# Reading an antibody interface with a bacterial SCP orthologue domain-containing protein

The starting design is an antibody Fv that sits on its target, a bacterial SCP orthologue domain-containing protein from Actinomycetes, through its three VH CDR loops.

Target sequence: MARRRIDPGEGELALAAWQRGEATPAQVRTAVRYGLQTLADRAPGTSVEVRVPPAGVVQVIEGPRHTRGTPPNVVETNPDTFLALATGQTSWPDAVGSGAVTASGSRANLTGWLPLWP

Starting design: VH: QVQLVQSGAEVKKPGASVKVSCKASGYDSLYGNIHWVRQAPGQGLEWMGYIDPWDGKPKYNEKFKGKATMTSDTSASTAYMELSSLRSDDTAVYYCARFLWKIRSLRYWGQGTTVTVSS VL: DIVMTQSPSTLSASVGDRVTITCKASQSISIYVAWYQQKPGKAPKLLISDASTLASGVPSRFSGSGSGTEFTLTISSLQPDDFATYFCQQFSNGVVTFGQGTKLEIK

Predicted starting complex, target first:
């Protein structure tokens, strides 16, 4: 089933609302999905799974696909932290260091792809 | 536009517990981190930690681990901070405040809740 | 463990004075400092974020500067409403640290 793409206008409005502290829960989810879509467009691949519950999940970054019997490459975080990373409001080392991002697997590092929108 | 309204003043005896609430006006104020800050009489501001309402994960100042418990209830638009095993030096004003990433700071503050611990 | 050290602890000044409050971080924190004003019995109010960005509704007589480890809050012409306690704040690694405060008193 094809994933529904976020209209850039809708995504940008949701992101702006989040930055002002005025986003509804639906707008936060839309902004996160827009960011995940943008990340997947820029770093196409299936080697790293990026999870931002409850908003969404994408596969990103060129490399070998996870196979059964090996540790997966997973990045998990929350919507607020993902948007802060995507907008350059926090850095990868700070987000991992604080425990807001859990990164497991040797390839689970988004440093080269963040921020999405400086 | 964003307002945080805290529960009223509490007087407690040593050994008791207290749960302070912080209710957000509007739907969007709980969809970012709520921080808790204490201020003992005549003292400065002391950061206690925060709660992330999306995943329910708190982060505590080490000083308050085991003393404070931070939770949230998004259906009620309310964050909570509970202090256990109260002592007289827990007497303070307790503030909740909403963090905004764009400014890396606490933009909106509750009015504060005075907790007094005395025999 | 970032320590924020404010000086002076107490400052006496008159209406119309230019005042400066300094905050020093124990290690570099780039520009990531906020300043708050607090009046007795009231919650703190955000004045400045990212060292120099004025919060909405804050008078232009307030300004901030600095980067790295040393930061200043300046009030260019002190008004009666400005007598309060001021705190600096850093945020890094999910941790907030406040300076100990500077009480600005009327002379």
């Amino acid at each position: 089933m094809a994933r529904r793409r976020i209209d850039p206008g809708e995504g940008e409005l949701a992101l702006a609302a989040w930055q002002r502290g005025e986003a509804t829960p639906a707008q936060v989810r839309t902004a996160v999905r827009y960011g995940l879509q943008t990340l997947a467009d820029r770093a196409p691949g299936t080697s790293v799974e990026v999870r931002v519950p409850p908003a969404g999940v994408v596969q990103v970054i060129e490399g070998p696909r996870h196979t059964r019997g090996t540790p997966p490459n997973v990045v998990e975080t929350n919507p607020d932290t993902f948007l802060a990373l995507a907008t350059g409001q926090t850095s990868w080392p700070d987000a991992v260091g604080s425990g807001a991002v859990t990164a497991s697997g040797s390839r689970a590092n988004l440093t080269g792809w963040l921020p999405l929108w400086p | 536009q964003v307002q945080l309204v805290q529960s009223g003043a509490e007087v407690k005896k040593p050994g008791a517990s207290v749960k302070v609430s912080c209710k957000a006006s509007g739907y969007d104020s709980l969809y970012g981190n709520i921080h808790w800050v204490r201020q003992a009489p005549g003292q400065g501001l002391e950061w206690m930690g925060y709660i992330d309402p999306w995943d329910g994960k708190p982060k505590y100042n080490e000083k308050f681990k085991g003393k404070a418990t931070m939770t949230s209830d998004t259906s009620a638009s309310t964050a909570y901070m509970e202090l256990s095993s109260l002592r007289s030096d827990d007497t303070a004003v307790y503030y909740c405040a909403r963090f905004l990433w764009k400014i890396r700071s606490l933009r909106y503050w509750g009015q504060g809740t005075t907790v007094t611990v005395s025999s | 463990d970032i320590v924020m050290t404010q000086s002076p602890s107490t400052l006496s000044a008159s209406v119309g004075d230019r005042v400066t409050i300094t905050c020093k971080a124990s290690q570099s924190i780039s520009i990531y400092v906020a300043w708050y004003q607090q009046k007795p019995g009231k919650a703190p109010k955000l004045l400045i974020s990212d060292a120099s960005t004025l919060a909405s509704g804050v008078p232009s007589r307030f300004s901030g500067s600095g980067s790295g480890t040393e930061f200043t809050l300046t009030i260019s012409s002190l008004q009666p409403d400005d007598f309060a306690t001021y705190f600096c704040q850093q945020f890094s690694n999910g941790v907030v640290t406040f300076g100990q405060g500077t009480k600005l008193e009327i002379k």

Numbering is sequential along each chain, and binder residues are marked VH or VL. CDR-H1 lies against target E22, A23 and P25, while CDR-H2 reaches target P25, V28, P54, N78 and P79. CDR-H3 covers target W18, Q19, D80, A84 and the loop from G88 to T90. Every structure here, and every verdict on whether binding rises, falls or holds, comes from computation rather than measurement.

## Round 1: VH W54I

Problem: VH W54, in CDR-H2, rests against target P25, V28, P54 and P79. What does isoleucine do in its place?

Solution: Predicted affinity decreases sharply, and the parent stays. No reliable pose emerges, but isoleucine is probably too small to span this hydrophobic patch.

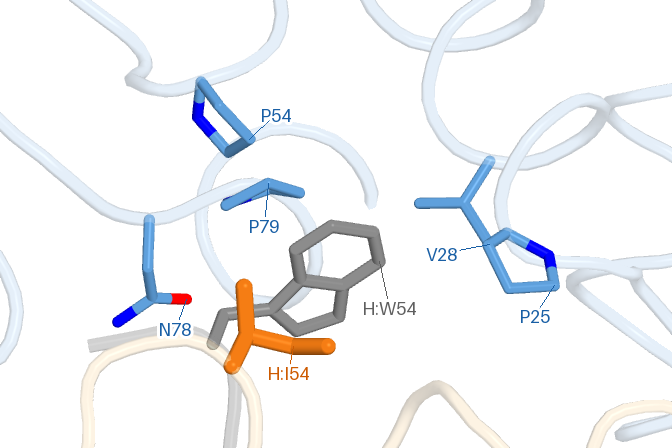
VH W54I on the parent's pose, with the old side chain gray, the new one orange, and target P25, V28, P54 and P79 blue. In every panel, a dashed line is a polar contact in that particular model; the discussion ignores those that don't recur across predictions.

## Round 2: VH Y31E

Problem: VH Y31, in CDR-H1, leans on target P25. How does glutamate fare?

Solution: The calculation strongly disfavors it and cannot place the variant with confidence. A carboxylate plausibly sheds water at a cost that a nonpolar proline cannot repay.

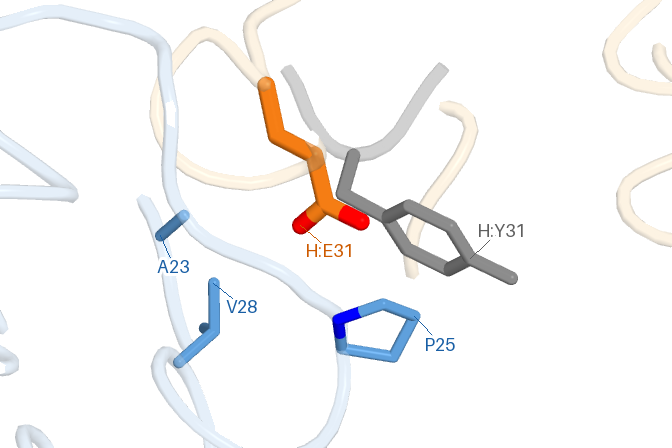
VH Y31E on the parent's pose, beside target A23, P25 and V28.

## Round 3: VH K59I and R104H

Problem: VH K59, in CDR-H2, grazes target S98. VH R104, in CDR-H3, hydrogen-bonds to the backbone of target G88 and Q89 and lies against the latter. What if they become isoleucine and histidine?

Solution: By the model, this variant is much less likely to bind, and its pose is uncertain. Histidine may fall short of the target loop, but neither mutation can be blamed alone.

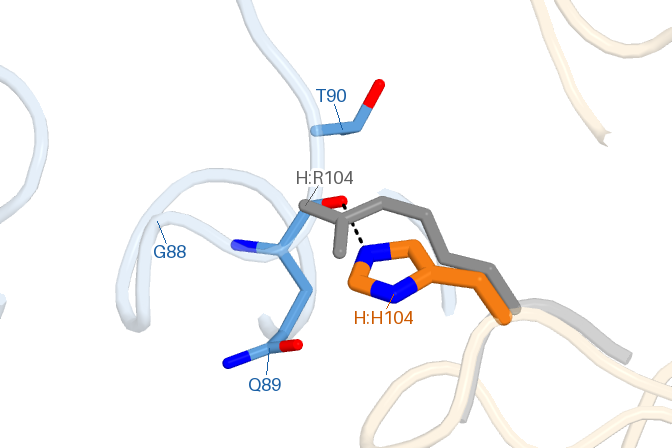
VH R104H near target G88, Q89 and T90.

## Round 4: VH K102Y

Problem: VH K102, in CDR-H3, lies along target Q19. Does tyrosine suit this spot?

Solution: Predicted affinity is far lower, with no dependable pose. A rigid ring may not fit where flexible lysine does, or the positive charge may matter.

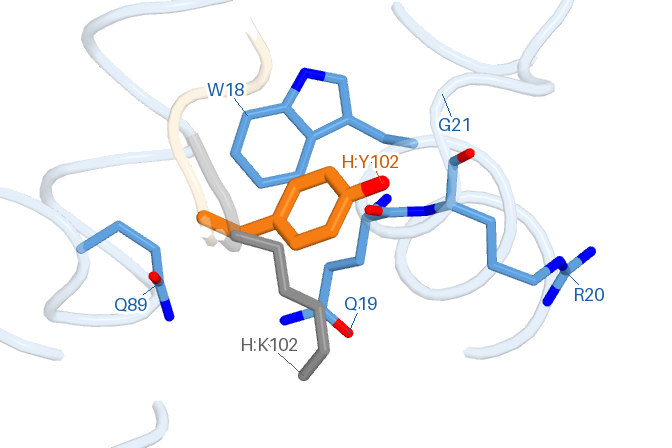
VH K102Y on the parent's pose, among target W18, Q19, R20, G21 and Q89.

## Round 5: VH K102D

Problem: What if the same lysine beside target Q19 becomes a small, acidic aspartate?

Solution: The variant is predicted to bind much more weakly and finds no convincing placement. Both replacements remove a long, flexible, positive side chain, which may be what the site needs. Lysine stays.

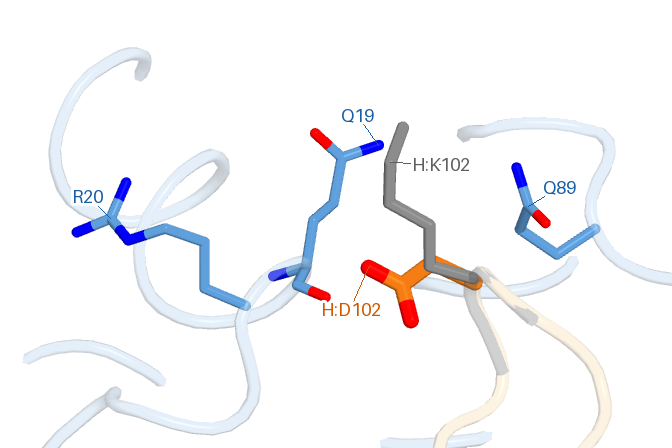
VH K102D on the parent's pose, near target Q19, R20 and Q89.

## Round 6: VH D28T

Problem: VH D28, in CDR-H1, sits against target E22 and A23. What follows from threonine?

Solution: Predicted affinity increases, and this becomes the parent. Threonine only brushes target A23, T24 and P25, but VH L100 now meets target R20, and VL N93 meets target D94. Removing a negative charge beside target E22 probably relieves repulsion.

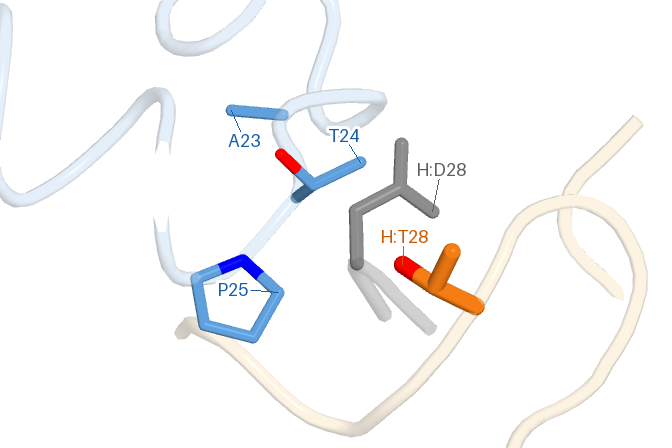
VH D28T near target A23, T24 and P25, with the old binder laid onto the new pose.

## Round 7: VH N33E

Problem: VH N33, in CDR-H1, makes slight contact with target D80. How is glutamate received?

Solution: It is heavily disfavored by the calculation and is dropped. The pose is unresolved, though two neighboring carboxylates would be expected to repel.

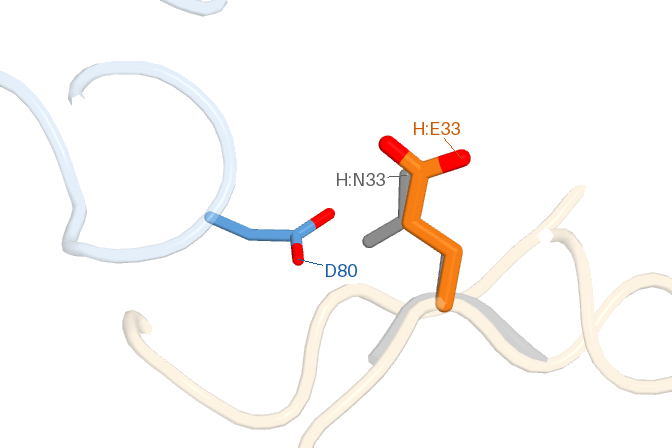
VH N33E on the parent's pose, beside target D80.

## Round 8: VH I103G

Problem: VH I103, in CDR-H3, has no consistent contact with the target. Does glycine change anything?

Solution: The variant is predicted to bind more tightly and becomes the parent. Glycine skims target Q89, and VH Y108 gains a hydrogen bond to the backbone of target R20. VH R104 loses its packing with target Q89, as does VL N93 with target D94. These contacts do not clearly explain the gain; perhaps glycine lets the loop settle more comfortably.

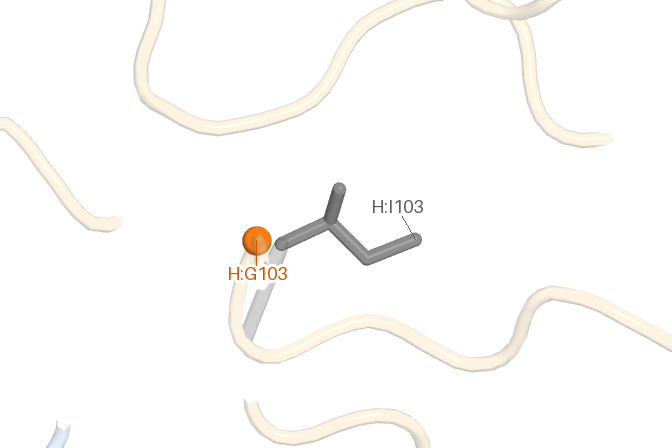
VH I103G, with no target residue close enough to draw.

## Round 9: VH W101K

Problem: VH W101, in CDR-H3, nestles among target W18, A84, Q89 and T90 and hydrogen-bonds to target D80. What happens with lysine?

Solution: Predicted affinity falls steeply, no trustworthy pose remains, and the parent stands. Lysine could pair with target D80, but that apparently cannot replace a broad aromatic surface.

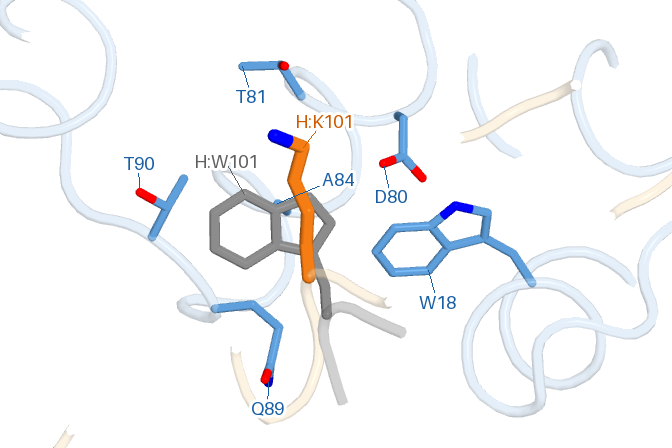
VH W101K among target W18, D80, A84, Q89 and T90.

## Round 10: VH R104L

Problem: In the current parent, VH R104 hydrogen-bonds to the backbone of target Q89. How does leucine compare?

Solution: It is predicted to bind more weakly. Leucine only grazes target Q89, and the loss of hydrogen bonding, charge or both may be responsible.

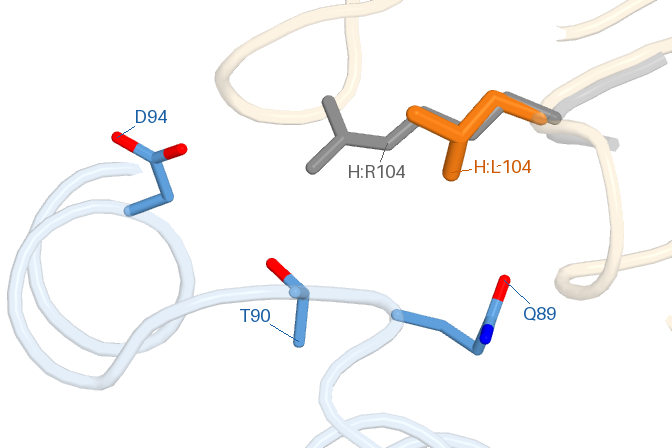
VH R104L near target Q89, T90 and D94.

## Round 11: VH R104Q

Problem: What if glutamine takes arginine's place at the backbone of target Q89?

Solution: Predicted affinity is lower, so arginine stays. Glutamine keeps the hydrogen bond, suggesting that arginine's reach or charge also matters, perhaps because acidic target D94 is nearby.

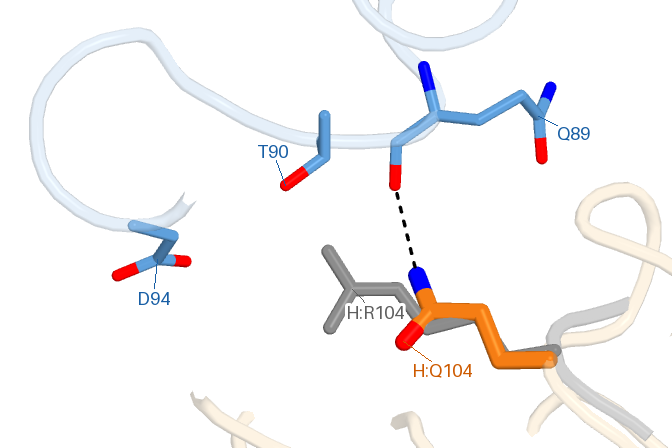
VH R104Q near target Q89, T90 and D94.

## Round 12: VH Y31S and W101F

Problem: VH Y31 leans on target P25, while VH W101 occupies the site around target W18 and bonds to target D80. What do serine and phenylalanine do together?

Solution: The calculation favors the pair, and both enter the parent. Serine hydrogen-bonds to the backbone of target A23. Phenylalanine gives up the bond to target D80 but touches it, along with target W18, A84, Q89 and T90. VH L100 also reaches target G21. An aromatic ring seems sufficient at VH 101, though neither mutation can take sole credit.

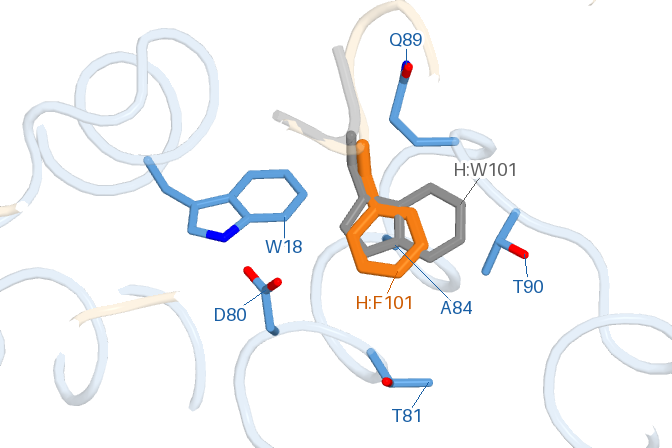
VH W101F among target W18, D80, A84, Q89 and T90.

## Round 13: VH W54V

Problem: VH W54 now contacts target R29 as well as target P25, V28, P54 and P79. How does valine fare?

Solution: Binding is far less likely by the model, which settles on no firm pose, so tryptophan stays. As with isoleucine, a small branched side chain probably covers too little of the patch.

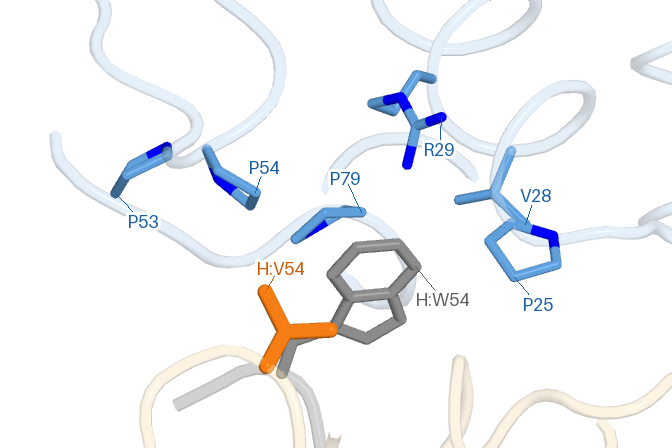
VH W54V near target P25, V28, R29, P54 and P79.

## Round 14: VH S31T

Problem: VH S31 hydrogen-bonds to the backbone of target A23. What does threonine's extra methyl group do?

Solution: Predicted affinity is higher, and the mutation is kept. Threonine preserves the bond and adds contact with target P25 and V28, probably through that methyl group.

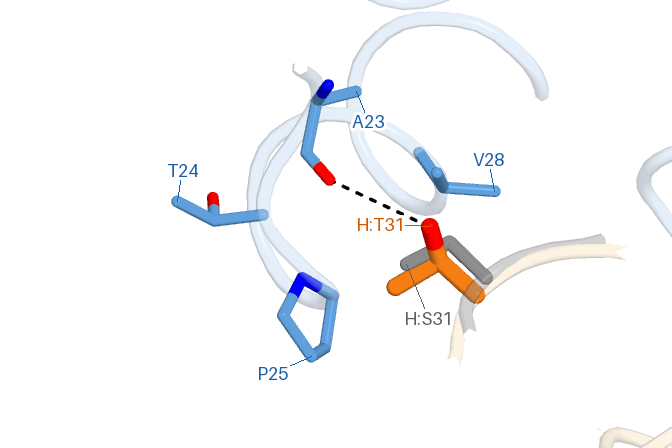
VH S31T beside target A23, T24, P25 and V28.

## The resulting design

The best design carries VH D28T, Y31T, W101F and I103G. It is predicted to bind far more tightly than the start, with a confidently modelled interface.

Final design: VH: QVQLVQSGAEVKKPGASVKVSCKASGYTSLTGNIHWVRQAPGQGLEWMGYIDPWDGKPKYNEKFKGKATMTSDTSASTAYMELSSLRSDDTAVYYCARFLFKGRSLRYWGQGTTVTVSS VL: DIVMTQSPSTLSASVGDRVTITCKASQSISIYVAWYQQKPGKAPKLLISDASTLASGVPSRFSGSGSGTEFTLTISSLQPDDFATYFCQQFSNGVVTFGQGTKLEIK

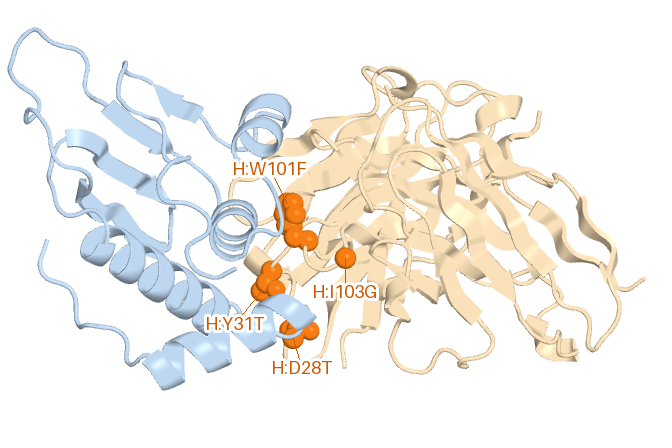
The final complex, with the target pale blue, the binder pale orange and side chains that differ from the start as orange spheres.

## What does this target want?

The predictions favor two aromatic anchors: tryptophan at VH 54 across target P25, V28, P54 and P79, and a ring such as phenylalanine at VH 101 beside target W18 and A84. They favor lysine at VH 102 along target Q19 and arginine at VH 104 at the backbone of target Q89, with glycine between them.

In CDR-H1, they prefer neutral threonine at VH 28 beside target E22, and threonine at VH 31, where it offers both a hydrogen bond and nonpolar contact. Modelled hydrogen bonds from VH D52, VH Y108 and VL N93 to target N78, R20 and D94, respectively, support the interface, though these positions are not varied.

The predictions disfavor acidic side chains at VH 28, 31, 33 and 102, smaller aliphatic ones at VH 54, lysine at VH 101, and every tested replacement of the basic residues at VH 102 and 104.